The target was the HPr-like protein Crh, with the sequence: MVQQKVEVRLKTGLQARPAALFVQEANRFTSDVFLEKDGKKVNAKSIMGLMSLAVSTGTEVTLIAQGEDEQEALEKLAAYVQEEV

The starting binder was a nanobody, numbered here sequentially along its chain: EVQLVESGGGVVQPGGSLRLSCAASGFTFSKFWSYWYRQAAGIERELIASITTKGKIEYVDSVKGRFTISRDNSENTMYLQMNSLRAEDTGLYYCASIDVRTLSISDDDEYWGQGTLVTVSS

Structure prediction before any mutation:
């Protein structure tokens, strides 16, 4: 298991299209992937889970990955949310 | 030109059913991630159902077992069948579609309809 605190820098946060693209990318990895905000942890491979977290731009979240490709998943997804667009 | 047009909203009694339609032009639903939102007065919009390009479907817990999302590729139309409606289901229902074939997050390939009103009242 690996984890990293990241600041979401996506212009609109993790909602709508950015959330859909994040979930699609997370599903490419065999590891379990979670996002945690304010003690609430959701499955990052689920669009409903992700949207329930209501992550806006500038919010700090904990990205958690567990599995065979956990390090690659963490690195790719952390980079994704920190990309300014 | 991409357009999404919702229809099928109306007034129903609790326990009733409605079927919403979302007709698309300018793109093919099977190539986009598509979903339904709703927004009640004074509340932020809520994602309630989604269908991926490969047909994977998810629902928010509050509608599971009552709502069914589907799509008819021959009619290029997405549907939301709403059964066992409750007063809290009242709101403006939007369909939306997102082009997920590109991985660039700088593109704004998200399309919205204008909404169709659903009122559940006795």

All structures described below, like every gain, loss or neutral effect, are computational estimates rather than measurements.

## Step 1: Y59->L + L103->Q

Binder Y59, in CDR2, only grazed target M48, and L103, in CDR3, only grazed target Q24 and E25. The Y59->L + L103->Q variant was predicted to engage Crh about as strongly as the starting design, which remained the current lead. L59 stayed at the edge of target M48, while Q103 added only faint contacts with target L21 and R28. Neither position was firmly engaged before or after, which may explain the indifference.

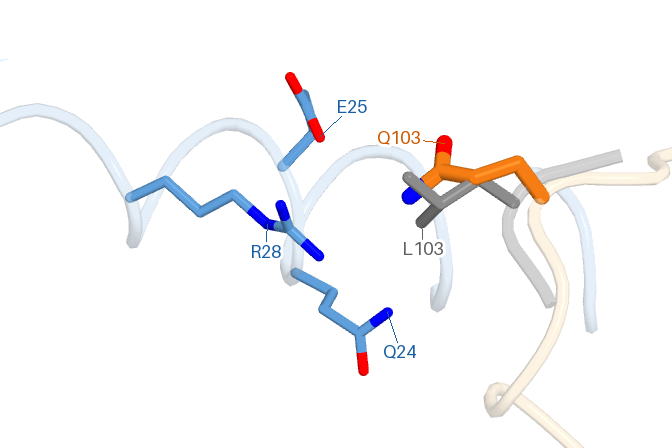
L103->Q near target Q24, E25 and R28, with the old side chain in gray, the new one in orange and target residues in blue. These views use one predicted model apiece and draw its polar contacts as dashes; some don't hold up in repeat predictions, and the text doesn't count them.

## Step 2: I98->V + L103->F

Binder I98, in CDR3, rested against target A16 and R17, while L103 was peripheral. The binder with I98->V + L103->F was predicted to outbind the current lead and took its place. V98 kept both partners, and F103 reached target Y80, a plausible aromatic pairing. Binder Y35 now lay against target A16 and hydrogen-bonded to its backbone, and binder V100 gained target A20. The slightly smaller valine may have let these neighbours settle closer, although the two effects were not separated.

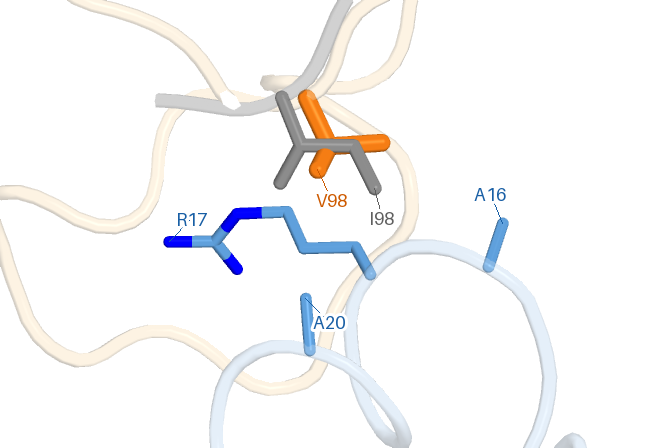
I98->V beside target A16, R17 and A20.

## Step 3: T52->D + S106->H

Binder T52, in CDR2, had no stable contact with Crh, and S106, in CDR3, merely brushed target R17. With T52->D + S106->H, the binder was expected to bind more tightly, and both replacements were carried forward. Neither new side chain touched the target consistently in this model. Binder F103 gained packing against target E25, but the contacts do not clearly explain the improvement.

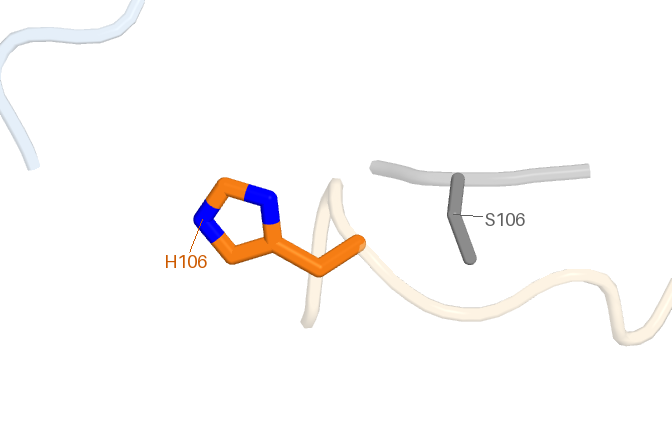
S106->H, with the old binder laid onto the new pose and no target residue close enough to draw.

## Step 4: E58->Y + V100->S

Binder E58, in CDR2, lay against target S46, I47 and M48, hydrogen-bonding to S46 and the I47 backbone. Binder V100, in CDR3, packed against the target's helical A20, L21 and Q24, and its backbone bonded to Q24. In short, E58->Y + V100->S was predicted to bind far worse and was discarded. No reliable pose emerged. Tyrosine may be a poor substitute for a compact hydrogen-bond acceptor, and serine too small and polar for a largely nonpolar patch.

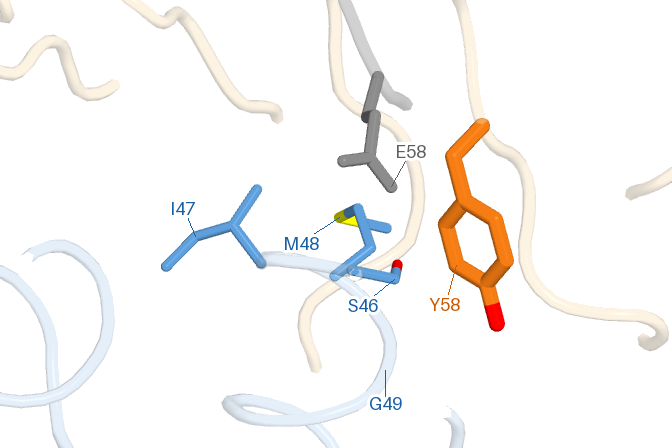
E58->Y beside target S46, I47, M48 and G49.

## Step 5: Y35->E + V100->A

Binder Y35, in CDR1, bonded to the backbone of target A16 and covered A16, I47 and M51, while V100 occupied its helical patch. The predicted outcome of Y35->E + V100->A was a large loss of affinity, so the current lead stood. E35 only skimmed target I47, and A100 kept the backbone bond to target Q24 without the packing. New backbone-mediated bonds to target K45 and R17 apparently could not offset the lost nonpolar contact.

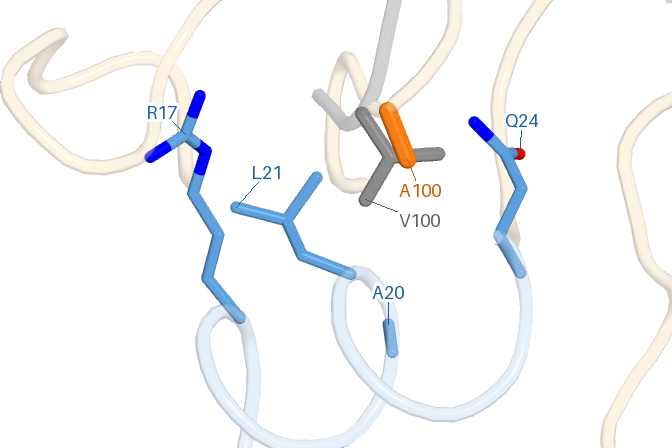
V100->A among target R17, A20, L21 and Q24.

## Step 6: V98->I + V100->L + F103->L

Binder V98 touched target A16 and R17, V100 touched target A20, L21 and Q24, and F103 spanned target L21, E25 and Y80. When V98->I + V100->L + F103->L was applied, modelled binding weakened sharply, and the variant was dropped. I98 kept its partners, but binder Y35 lost target A16. L100 lost its packing and bond with target Q24, and L103 made only glancing contacts. The variant undid step 2 and also enlarged position 100, suggesting that shape mattered beyond hydrophobicity.

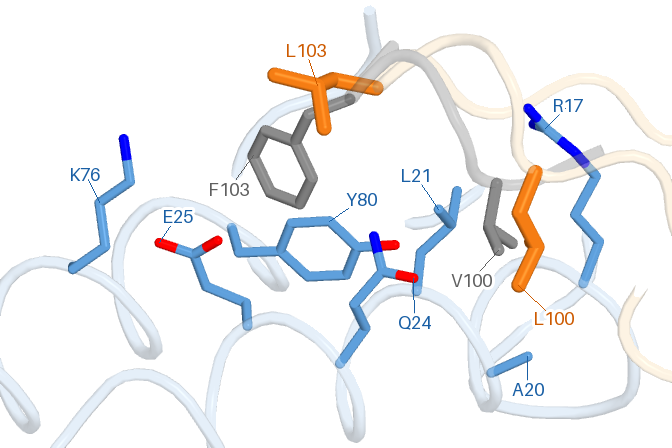
V100->L + F103->L with target A20, L21, Q24, E25 and Y80.

## Step 7: Y59->W + V100->G + D109->W

Binder Y59 was at the fringe of target M48, V100 sat on the target helix, and D109, in CDR3, leaned on target R17. The Y59->W + V100->G + D109->W variant was predicted to engage Crh far less strongly than the current lead and was set aside. It could not be placed with confidence. Glycine removes the valine's packing surface and loosens the loop, a plausible cause, although either bulky tryptophan could have contributed.

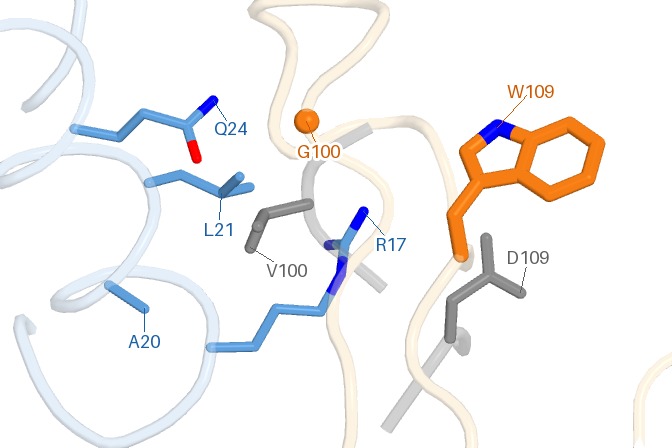
V100->G + D109->W near target R17, A20, L21 and Q24.

## Step 8: D99->A + F103->G

Binder D99, in CDR3, bonded through its backbone to target R17, and F103 covered target L21, E25 and Y80. The binder with D99->A + F103->G was computed to underperform the current lead by a wide margin and was not kept. Its pose was uncertain. Losing the aromatic ring was probably costly, and although alanine can make the same backbone bond, the aspartate may have helped to shape the loop.

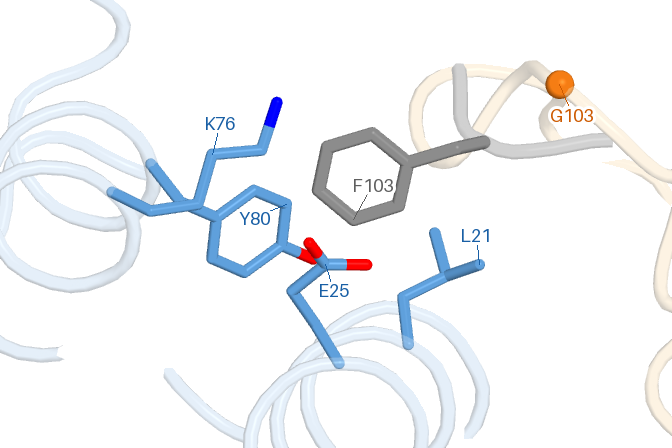
F103->G, with the variant laid onto the earlier design's pose, near target L21, E25, K76 and Y80.

## Step 9: S50->Y + E110->I

Binder S50, in CDR2, lightly touched target I47 and M48, while E110, in CDR3, met target A16 and bonded to the R17 backbone. With S50->Y + E110->I, the binder was expected to bind much less tightly, and the current lead was retained. No dependable complex was obtained. Tyrosine may have crowded a space suited to serine, and the isoleucine side chain cannot accept a hydrogen bond.

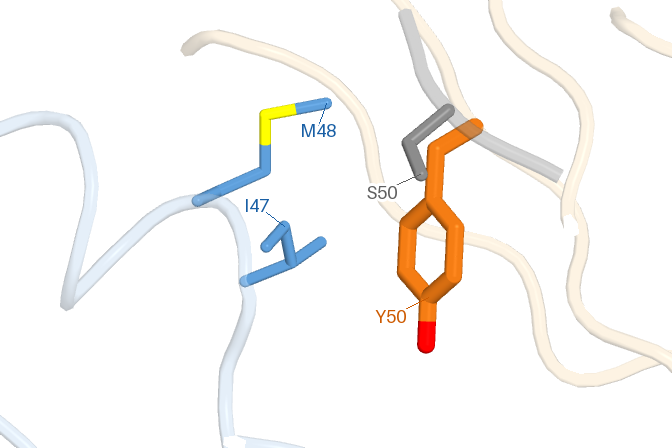
S50->Y beside target I47 and M48.

## Step 10: V98->A + S104->D + D109->F

All three CDR3 residues met target R17: V98 and D109 by packing, and S104 through a backbone bond. V98 also touched target A16. In brief, the prediction for V98->A + S104->D + D109->F was much worse binding, and it was rejected. All three R17 contacts survived, but binder A98 and Y35 both lost target A16, and binder V100 lost target A20. Alanine may have been too small to support this cluster.

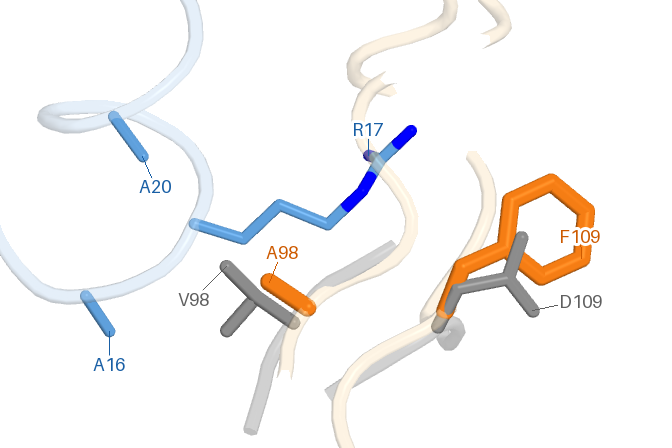
V98->A + D109->F around target A16, R17 and A20.

## Step 11: F29->L + D107->G + D109->L

Binder F29, in CDR1, made no lasting contact with Crh. In CDR3, D107 formed a salt bridge with target R17, against which D109 also rested. The predicted outcome of F29->L + D107->G + D109->L was a gain of affinity, and the variant became the current lead. G107 gave up the salt bridge, L109 still packed against target R17, and binder F103 gained target K76. Leucine may suit the aliphatic stem of the arginine, and exposed salt bridges often contribute little, but no replacement was tested alone.

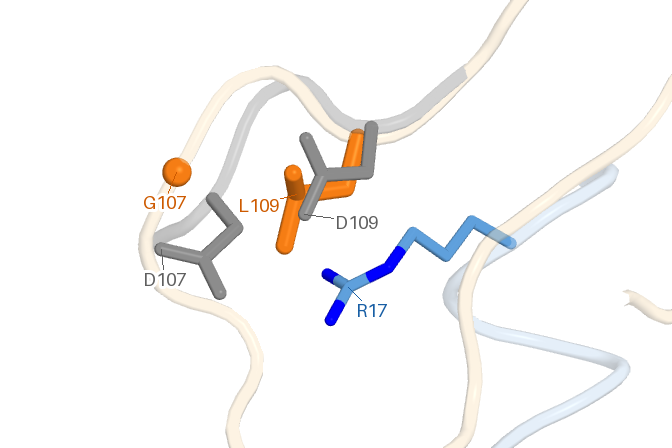
D107->G + D109->L beside target R17.

## Step 12: S50->R + E58->Q

Binder S50 bordered target I47 and M48, and E58 bonded to target S46 and the I47 backbone. On applying S50->R + E58->Q, the interaction was predicted to weaken greatly, and the pair was discarded. The models gave no trustworthy pose. Arginine, like tyrosine earlier, may be too large for position 50, while neutral glutamine may accept these hydrogen bonds less strongly than a carboxylate does.

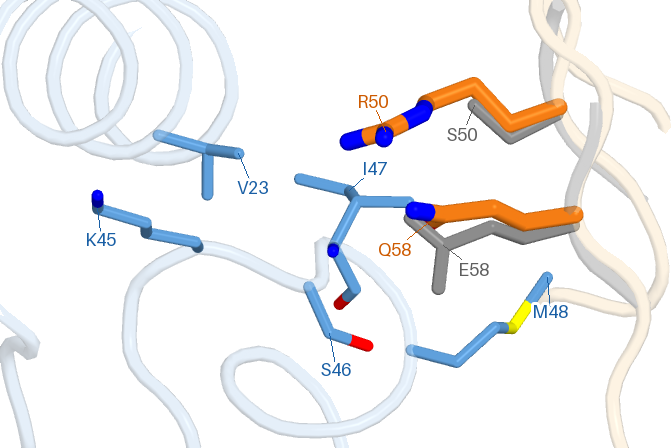
S50->R + E58->Q, with the variant laid onto the earlier design's pose, near target V23, K45, S46, I47 and M48.

## Step 13: E58->K + V98->Y + I105->F

Binder E58 held target S46 and I47, and V98 adjoined target A16 and R17. Binder I105, in CDR3, nestled among target L10, P18, Y80, E83 and V85, with its backbone bonded to R17. The E58->K + V98->Y + I105->F variant was computed to engage Crh far more weakly than the current lead and was dropped. Without a reliable pose, the cause remained open: charge reversal at position 58 and crowding by either aromatic ring were all plausible.

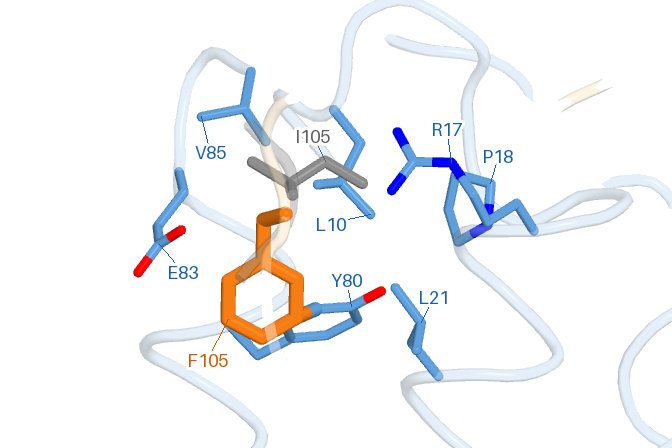
I105->F among target L10, P18, Y80, E83 and V85.

## Step 14: V98->A + T102->G + I105->L

Binder V98 lay against target A16 and R17, T102 brushed target R17 and L21, and I105 filled the site around target P18 and Y80. The binder with V98->A + T102->G + I105->L was predicted to fall far short of the current lead and was not adopted. G102 remained peripheral, while L105 traded target E83 for L21 and lost its backbone bond to R17. As in step 10, binder A98 and Y35 both lost target A16, strengthening the suspicion that alanine was too small.

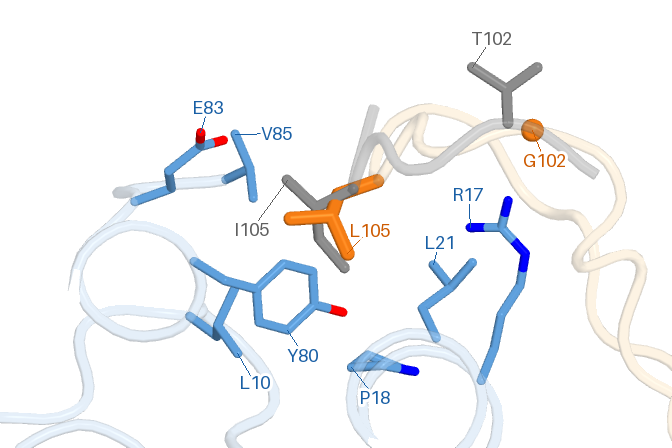
T102->G + I105->L with target R17, P18, L21, Y80 and E83.

## Step 15: V100->A + F103->L

Binder V100 covered target A20, L21 and Q24, and F103 now spanned target L21, E25, K76 and Y80. With V100->A + F103->L, binding was expected to be far less tight, so the current lead stood. Both smaller side chains packed only against target L21, although A100 kept its backbone bond to Q24. Binder I105 also lost target L10 and Y80, suggesting that these loop residues seated themselves as a unit.

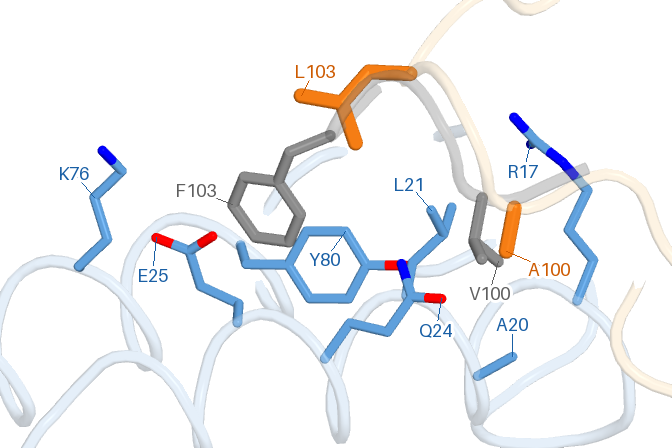
V100->A + F103->L with target A20, L21, Q24, E25, K76 and Y80.

## Step 16: E58->W + V100->S

Binder E58 supplied hydrogen bonds to target S46 and I47, and V100 supplied packing around target A20 and L21. Put briefly, E58->W + V100->S meant far worse predicted binding, and it was rejected. No convincing pose was found. The result echoed step 4, but because both variants carried S100, the likely cost of losing the carboxylate could not be separated from that of losing the valine.

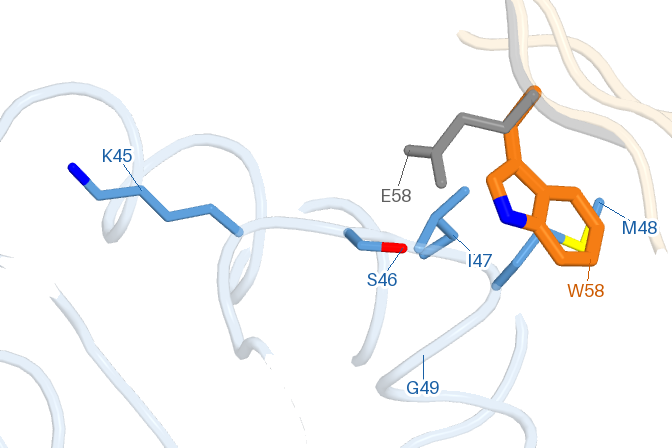
E58->W, with the variant laid onto the earlier design's pose, near target K45, S46, I47, M48 and G49.

## Step 17: I105->L + L109->D

Binder I105 touched target L10, P18, Y80, E83 and V85 and bonded through its backbone to R17, against which binder L109 lay. The predicted outcome of I105->L + L109->D was a loss of affinity, and the current lead was kept. Both new residues retained the packing partners, but L105 again lacked the backbone bond. Isoleucine's branching near the backbone may favor the required loop shape, although restoring aspartate at position 109 could also have mattered.

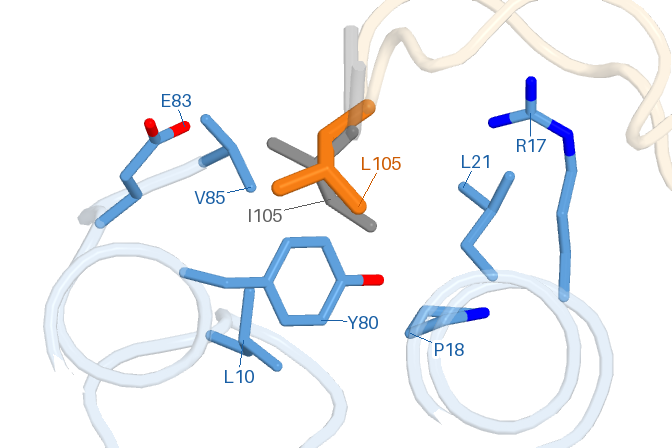
I105->L among target L10, R17, P18, Y80, E83 and V85.

## The resulting design and the preferences of Crh

The best design carried F29->L + T52->D + I98->V + L103->F + S106->H + D107->G + D109->L, accumulated in steps 2, 3 and 11. It was predicted to bind far better than the starting nanobody, through a confidently modelled interface.

Its sequence was: EVQLVESGGGVVQPGGSLRLSCAASGFTLSKFWSYWYRQAAGIERELIASIDTKGKIEYVDSVKGRFTISRDNSENTMYLQMNSLRAEDTGLYYCASVDVRTFSIHGDLEYWGQGTLVTVSS

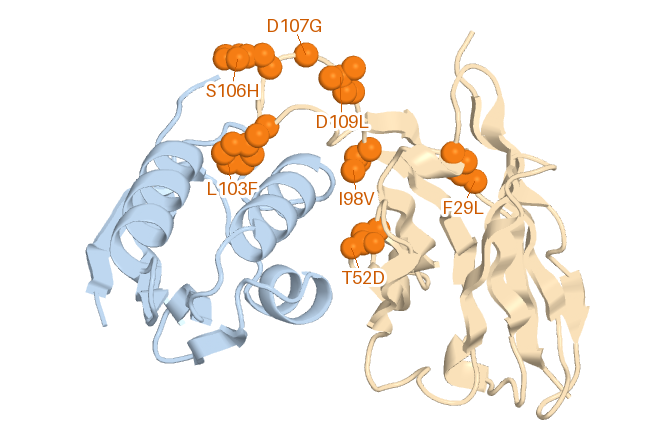
The whole final complex, with the target in pale blue, the binder in pale orange and side chains that differ from the start as orange spheres.

The predictions favored a CDR3 that combined closely fitted nonpolar side chains with backbone hydrogen bonds. The preferred residues were valine at 98 against target A16 and R17, valine at 100 against target A20, L21 and Q24, phenylalanine at 103 reaching target Y80, and isoleucine at 105 among target L10, P18 and V85. Target R17 was held by the backbones of binder D99, S104 and I105 and flanked by binder L109 and E110, whereas its salt bridge to binder D107 was dispensable. In the final model, binder H106 also bonded to target E83.

Outside CDR3, the favored design placed the aromatic W33 and Y35 and the framework L47 over a nonpolar target surface including A16, V23, I47, M48 and M51. It also kept a small residue at binder position 50 and a glutamate at 58 for target S46 and the I47 backbone.

The predictions disfavored variants that resized binder V98 or V100, shrank F103, enlarged S50, or replaced Y35, E58, I105 or E110. Because replacements always came in combination, these preferences remain inferences, best supported where they recurred, as at positions 58, 98, 100 and 103.